The target is a clan AA aspartic protease from Thermoprotei, or possibly one domain of it: MKYKYDENIKPPMPKIVAKIWTPKMGDFELELMVDTGFSGEVLIPYHLYDELKLTLLEVPDKYFGILPVGIPIILHTAITEVSIGELKFKVHVHSHPLISKRLAGRKLLNQLKILLNGPKKELEIL

The starting design is an 85-residue minibinder: KKKKKKKDEEAEEEYEKIREEVIEAYSEYIEAKELAKSGGIKDKKAYKKFLKNLRKKLIRLIVEEEKAYEKRLKNKKKKKKKKKK

Modelled complex:
């Protein structure tokens, strides 16, 4: 499976296309930036998390994040299925009102073989 | 039943209000920090006190958002438990 980098970000950033199962729309397709600096599985903006009714899938366990300004926060967390092509994973999807990013983090990425082809600006899942 | 519905609506309204306050406080704090990077601060002592107060406000509101969020989770747990029975 091959995915083009996001060229709207400078320098261009590797991304994947994933489907998240959501109560409101079933499988919802979105782009996730590949970010090895994020330790979790999936992080999405709160407006999507709320609009897609992922709040109905929330779990009581506490997951923590740190804002860029160094303040700890509790991440709202749902458990659902994510598909990347034919690959399916049960993942934690995190969000918070102060978060605006769409990330695939190490806990998901470590389950994949990923080739970054910088000259072609392509990410390949092997 | 009517009493429970009104309590749920009040909790949801309370969360939405604190969420907006948290977002606004974060924006104010970030804008104040960016002002320091531009180098226009004449009174550094007053600015440090101002920034410290904005950070305190933000942290307080984050804690309040956390409490309101956990209250929402607790109410959903009670609903889910009832449905299983």
């Amino acid at each position: 499976m091959k995915y083009k980098y996001d060229e709207n970000i400078k320098p261009p950033m590797p991304k994947i296309v994933a489907k998240i199962w959501t109560p409101k729309m079933g499988d919802f397709e979105l782009e996730l930036m590949v970010d090895t600096g994020f330790s979790g599985e999936v992080l999405i903006p709160y407006h999507l998390y709320d609009e897609l009714k992922l709040t109905l899938l929330e779990v009581p366990d506490k997951y923590f994040g740190i804002l860029p300004v160094g303040i700890p926060i509790i991440l709202h967390t749902a458990i659902t299925e994510v598909s990347i092509g034919e690959l399916k994973f049960k993942v934690h999807v995190h969000s918070h009102p102060l978060i605006s990013k769409r990330l695939a983090g190490r806990k998901l990425l470590n389950q994949l073989k990923i080739l970054l082809n910088g000259p072609k600006k392509e990410l390949e899942i092997l | 039943k009517k009493k429970k519905k009104k309590k749920d609506e009040e909790a949801e309204e309370e969360y939405e209000k604190i969420r907006e306050e948290v977002i606004e406080a974060y924006s104010e704090y970030i804008e104040a920090k960016e002002l320091a990077k531009s180098g226009g601060i004449k009174d550094k002592k007053a600015y440090k006190k101002f920034l410290k107060n904005l950070r305190k406000k933000l942290i307080r509101l984050i804690v309040e958002e956390e409490k309101a969020y956990e209250k929402r989770l607790k109410n959903k747990k009670k609903k889910k438990k009832k449905k299983k029975k």

The site combines nonpolar target residues (Val69 and Ile71, Ile73 and Ile74, Pro97 and Leu98) with more polar ones such as Tyr46, Glu58 and His76. Two binder helices lie against it. All structures and binding effects here are computed, and none are measured. Each design mutates the parent sequence, meaning the best one so far.

Q: Do asparagine in place of Tyr29, serine in place of Tyr69 and alanine in place of Arg72 strengthen predicted binding?

A: No, predicted binding weakens greatly. Binder Tyr29, in the first helix, rests on target Val69. In the second helix, Tyr69 meets target Glu58 and His76, while Arg72 grazes target Tyr46 and Thr55. The variant has no reliable placement. Shrinking these side chains probably costs contact surface, but no single mutation can be blamed.

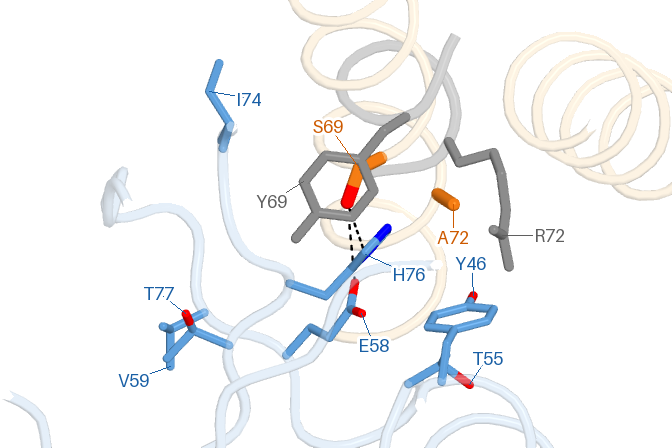
Serine in place of Tyr69 and alanine in place of Arg72 near target Tyr46, Glu58 and His76, with old side chains gray, new ones orange and target residues blue. Here and below, any dashes link polar atoms that lie close in one sampled model; a bond that most other predictions lack is treated as absent in the text.

Q: Does valine in place of Ile23 tend to improve or spoil modelled binding?

A: It tends to spoil it badly. Ile23, in the first helix, touches target Pro97, and with valine the binding position becomes uncertain. Losing a methyl group may matter in this parent, though the contacts hardly explain so large an effect.

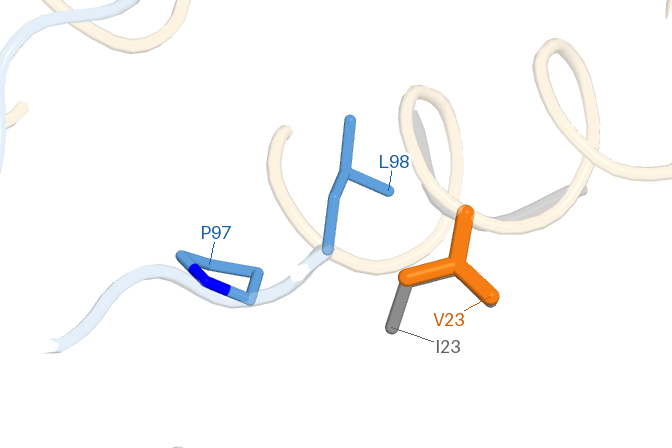
Valine in place of Ile23, overlaid on the parent's pose, near target Pro97 and Leu98.

Q: With phenylalanine in place of Tyr26, is the binder expected to hold on as well as before?

A: No, its predicted hold is far weaker. Tyr26, in the first helix, lies against target Leu98. Removing only its hydroxyl leaves no dependable bound arrangement. The hydroxyl makes no evident hydrogen bond to the target, so the cause is unclear.

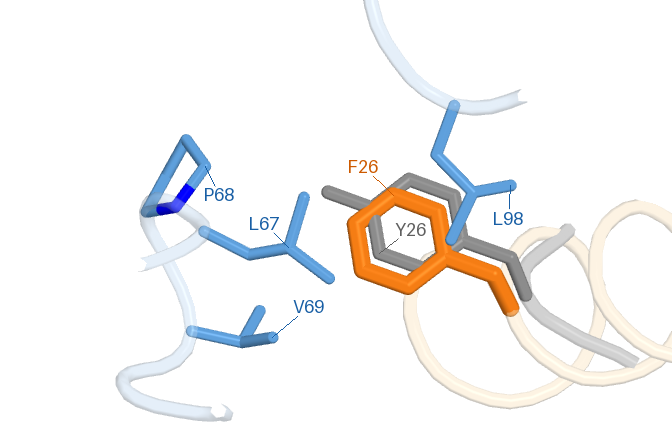
Phenylalanine in place of Tyr26, overlaid on the parent's pose, near target Leu67, Val69 and Leu98.

Q: Does tyrosine in place of Leu58 improve predicted binding, or is it a liability?

A: It's a major predicted liability. Leu58, in the second helix, sits against target Ile71, and the variant cannot be placed with confidence. A rigid ring with a polar tip may fit this nonpolar contact poorly.

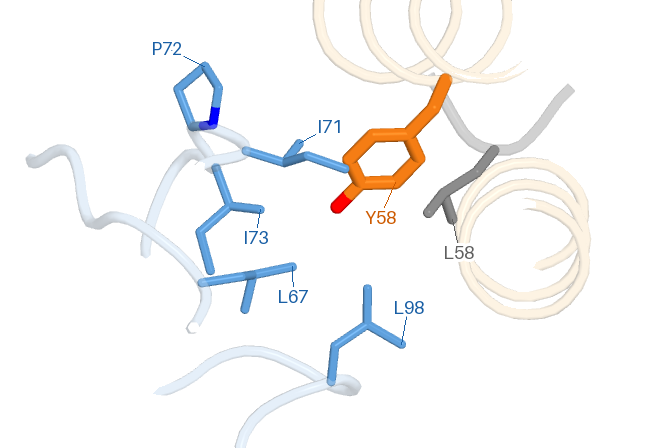
Tyrosine in place of Leu58, near target Leu67, Ile71 and Ile73.

Q: Is computed binding impaired by leucine in place of Ile62?

A: Yes, severely. Binder Ile62 reaches from the second helix to target Ile73 and Leu98, whereas the leucine version finds no convincing fit. The two side chains match in size but branch differently, which suggests that shape matters here.

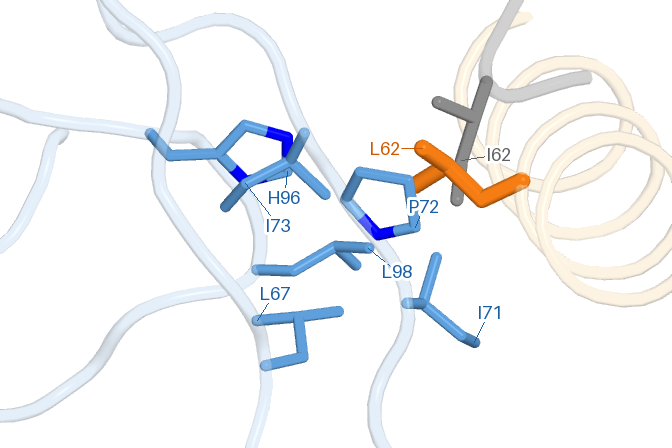
Leucine in place of Ile62, near target Ile71, Ile73 and Leu98.

Q: Does histidine in place of Tyr29 bring about stronger predicted binding?

A: No, predicted binding weakens. Histidine keeps the contact with target Val69, which binder Tyr26 now also touches. The smaller, more polar ring is presumably a poorer partner for valine.

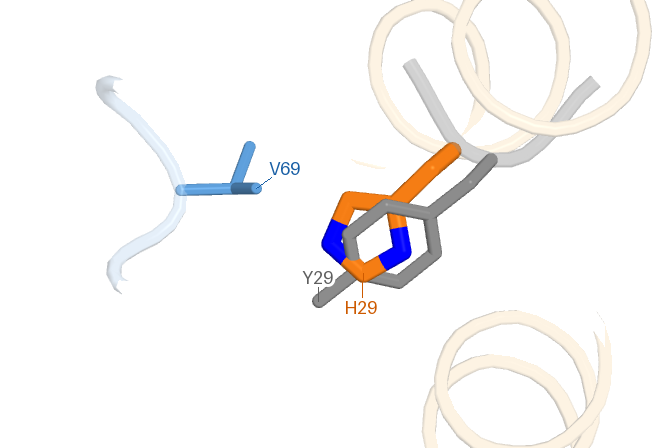
Histidine in place of Tyr29, beside target Val69.

Q: Does histidine in place of Tyr26 tend to help or spoil modelled binding?

A: It tends to spoil it greatly. Tyrosine's contact with target Leu98 gives way to an unresolved placement. Since phenylalanine also fares badly, an aromatic ring alone seems insufficient here.

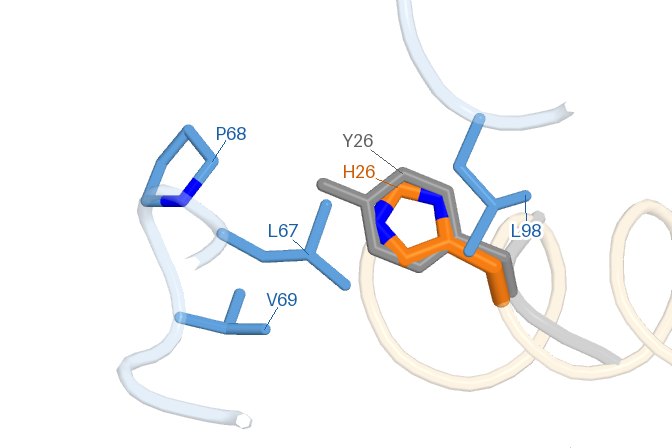
Histidine in place of Tyr26, overlaid on the parent's pose, near target Leu67, Val69 and Leu98.

Q: With leucine in place of Val22, is the binder expected to hold on as well as before?

A: Yes, and its predicted hold is far better. Both side chains reach from the first helix to target Leu98, and binder Tyr26 gains a contact with target Val69. Leucine's extra length probably fills this nonpolar spot more snugly. This design becomes the parent sequence.

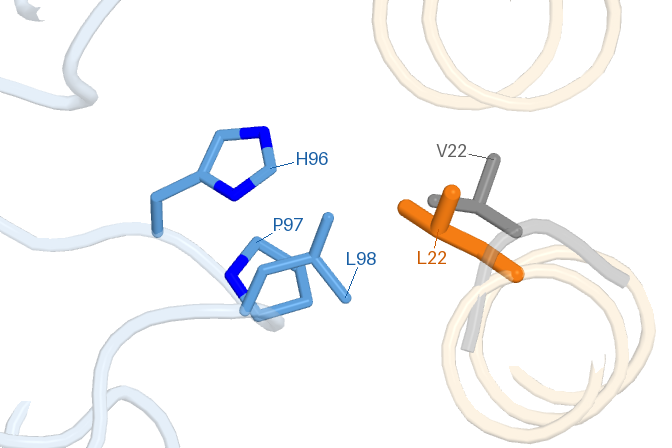
Leucine in place of Val22, near target His96, Pro97 and Leu98.

Q: Do valine in place of Glu13, histidine in place of Tyr69 and phenylalanine in place of Lys80 improve predicted binding, or are they a liability?

A: They improve it. Position 13, in the first helix, makes no lasting target contact either way. In this parent, binder Tyr69 touches target Tyr46, Thr55, Glu58 and His76, hydrogen-bonding to Glu58. Histidine instead hydrogen-bonds to Tyr46 and lies against it and His76. Late in the second helix, Lys80 only brushes target Leu56, whereas phenylalanine covers target Pro23, Leu56 and Leu57, a nonpolar patch suited to its ring.

Binder Arg55 loses its hydrogen bond to the backbone of target Val69, and binder Leu73 leaves target Glu58. The new contacts plausibly outweigh these losses, though credit cannot be divided among the mutations. All three pass into the new parent sequence.

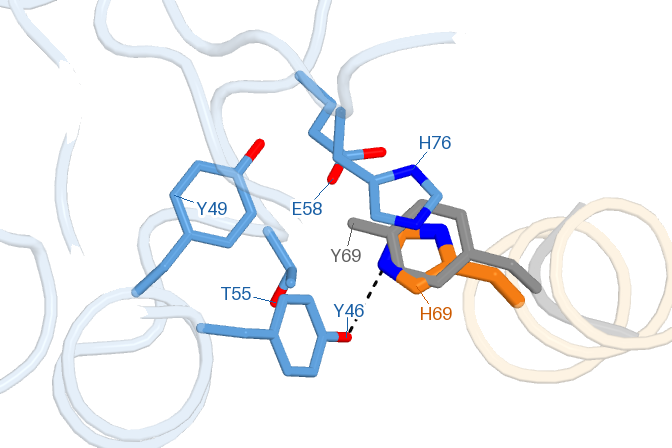
Histidine in place of Tyr69, near target Tyr46, Glu58 and His76.

Q: Is computed binding impaired by alanine in place of Glu24?

A: No, it's essentially preserved. Neither residue at this first-helix position steadily touches the target, which likely explains the tolerance. Binder His69 gains a hydrogen bond to target Glu58 without evident benefit, and the parent stays.

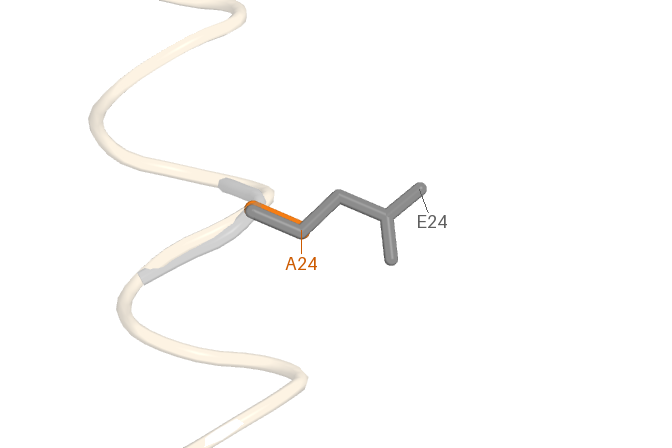
Alanine in place of Glu24, with no target residue close enough to draw.

Q: Does tyrosine in place of Phe80 bring about stronger predicted binding?

A: No; predicted binding roughly matches the parent's. Tyrosine keeps target Leu56 and Leu57 but loses target Pro23, while binder His69 again bonds to target Glu58. Either ring appears adequate for the leucines. Phenylalanine is retained.

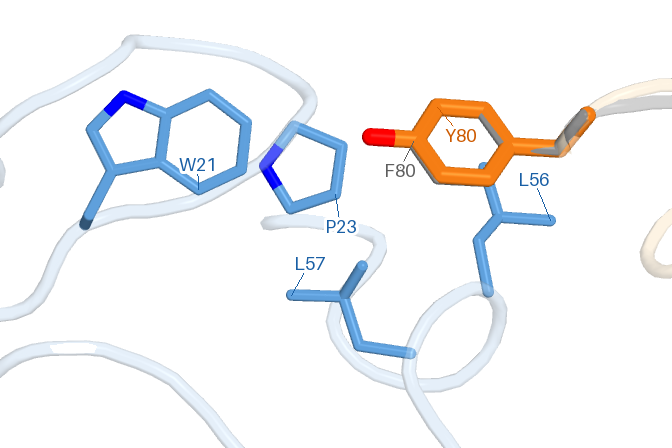
Tyrosine in place of Phe80, near target Pro23, Leu56 and Leu57.

Q: Do threonine in place of His69, threonine in place of Arg72 and histidine in place of Phe80 tend to improve or spoil modelled binding?

A: They tend to spoil it badly. In the parent, binder His69 and Arg72 both hydrogen-bond to target Tyr46, Arg72 forms a salt bridge with target Asp50, and Phe80 covers the nonpolar patch. The variant has no trustworthy placement. Threonines may be too short for those bonds and histidine too polar for the patch, but their effects cannot be separated.

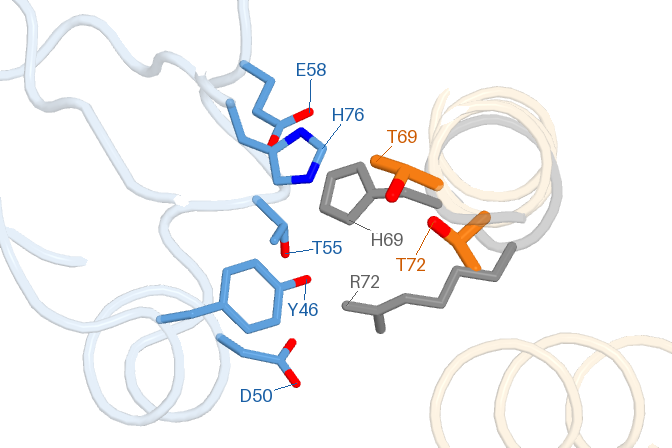
Threonines in place of His69 and Arg72, overlaid on the parent's pose, near target Tyr46, Asp50 and His76.

Q: With isoleucine in place of Glu16, is the binder expected to hold on as well as before?

A: Yes, about as well. Glu16, in the first helix, sits near the like-charged target Asp50, while isoleucine makes no steady contact. Binder Arg19 gains a salt bridge with Asp50, and binder His69 bonds to target Glu58. However, binder Glu12 now approaches Asp50, perhaps restoring the repulsion. The parent stays.

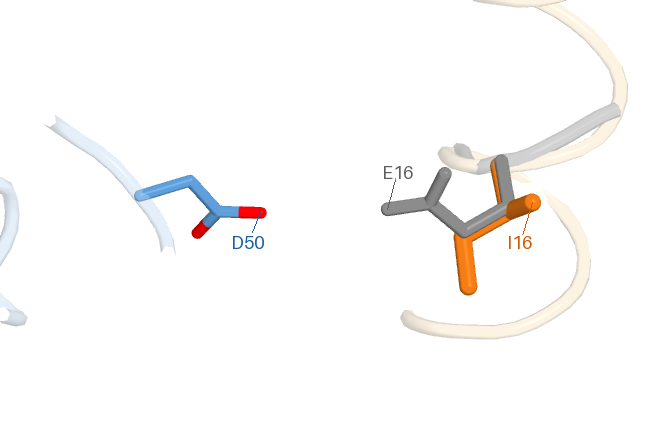
Isoleucine in place of Glu16, near target Asp50.

Q: Does aspartate in place of Glu66 improve predicted binding, or is it a liability?

A: Neither; it's about neutral. This second-helix position keeps touching target Ile74, and aspartate adds a salt bridge with target Lys62. Binder Tyr29, Ile30 and Glu65 gain contacts with target Ile71, Val69 and His76, respectively. Why these bring no gain is unclear, and the mutation is not kept.

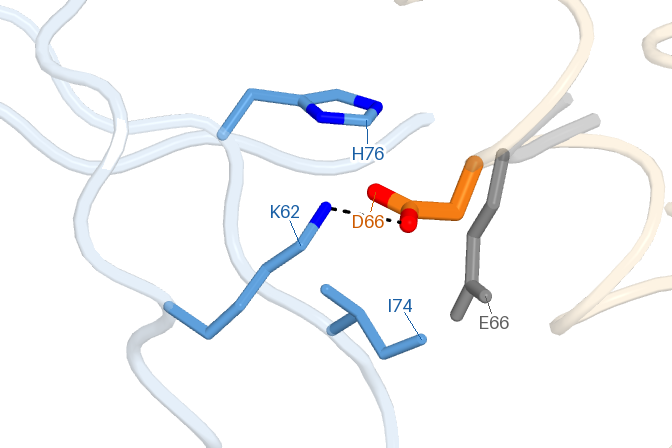
Aspartate in place of Glu66, near target Lys62, Ile74 and His76.

Q: Is computed binding impaired by phenylalanine in place of Leu22?

A: Yes, greatly. Leucine nestles against target Leu98, but with phenylalanine no clear bound position emerges. The spot seems to have room for more than valine, yet not for a broad ring.

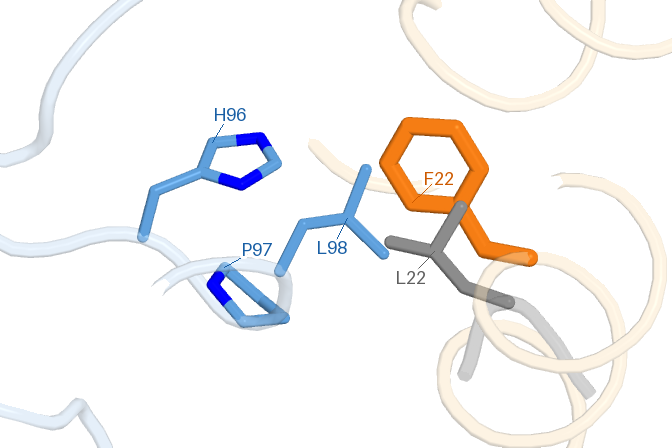
Phenylalanine in place of Leu22, near target His96, Pro97 and Leu98.

Q: Does valine in place of Glu66 bring about stronger predicted binding?

A: No; predicted binding is about level with the parent's. Valine still touches target Ile74. Binder Tyr29 and Ile30 gain contacts with target Ile71 and Val69, while binder Glu12 nears the like-charged target Asp50. Position 66 apparently needs no charge. The parent stays.

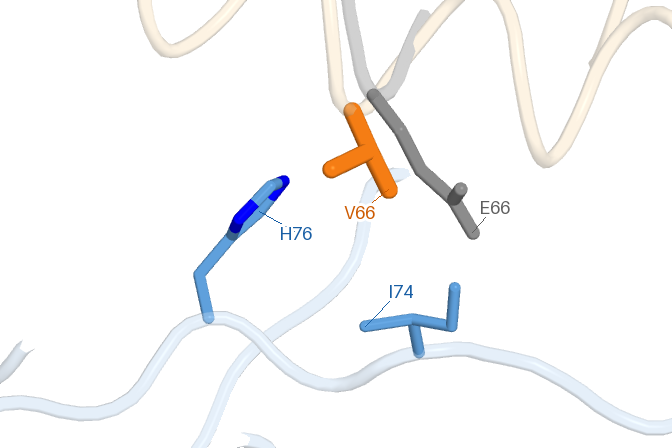
Valine in place of Glu66, near target Ile74 and His76.

Q: Do tyrosine in place of Leu22, valine in place of Ile23 and proline in place of Lys77 tend to improve or spoil modelled binding?

A: They tend to spoil it greatly. Tyrosine keeps target Leu98, adds target Pro97 and hydrogen-bonds to target His96. Valine rests on Pro97, which Ile23 only skims in this parent. Lys77, in the second helix, touches target Glu58, whereas proline merely grazes target Leu56.

Binder His69 trades its hydrogen bond to target Tyr46 for one to Glu58, and binder Lys76 meets Leu56. Binder Leu58 and Ile62 lose target Ile71 and Ile73. The large ring may push the binder off these isoleucines, and proline may distort the helix, but neither effect is isolated.

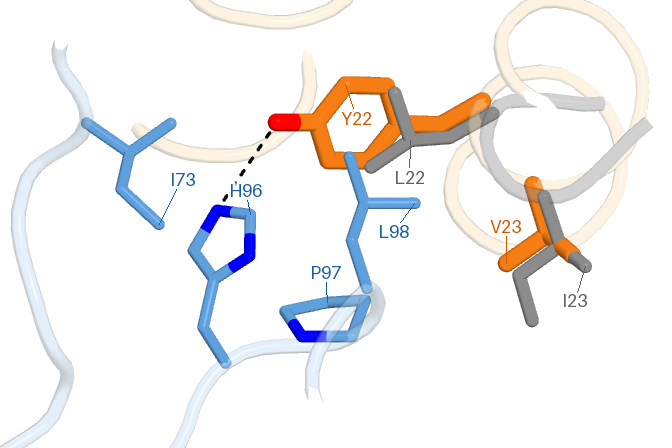
Tyrosine in place of Leu22 and valine in place of Ile23, near target His96, Pro97 and Leu98.

The best design overall carries Val13, Leu22, His69 and Phe80. It has a confidently modelled interface and is predicted to bind far better than the start: KKKKKKKDEEAEVEYEKIREELIEAYSEYIEAKELAKSGGIKDKKAYKKFLKNLRKKLIRLIVEEEKAHEKRLKNKKKKFKKKKK

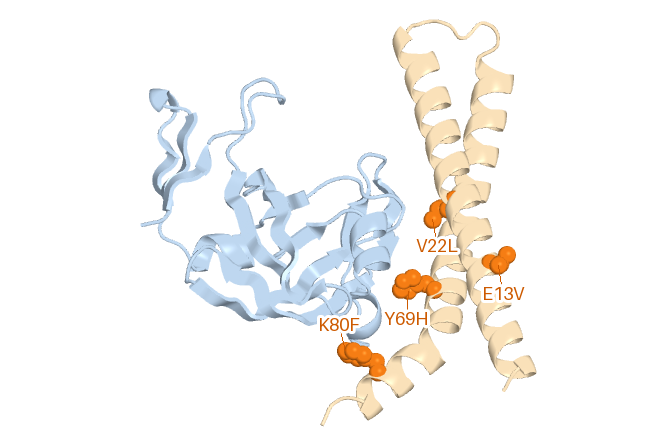
The final complex, with the target pale blue, the binder pale orange and side chains that differ from the start as orange spheres.

The predictions favor closely fitted nonpolar contacts. On the binder's first helix, they favor Leu22 against target Leu98, Tyr26 against target Leu67, Val69 and Leu98, and Tyr29 against Val69. On the second, they favor Leu58 against target Ile71 and Ile62 against target Ile73.

Farther along, the favored design pairs binder His69 with target Tyr46, and binder Arg72 with target Tyr46 and Asp50, although neither position is varied alone. Phenylalanine or tyrosine at binder position 80 suits target Leu56 and Leu57. Binder positions 16, 24 and 66 tolerate the changes tried, and extra salt bridges bring no evident gain.

The predictions argue against aromatic rings at binder position 22, tyrosine at 58, replacing Tyr26 or Tyr29, and shortening 69 and 72 together. Even valine in place of Ile23 or leucine in place of Ile62 is predicted to cost the starting design heavily, so chemical similarity is a poor guarantee at this site.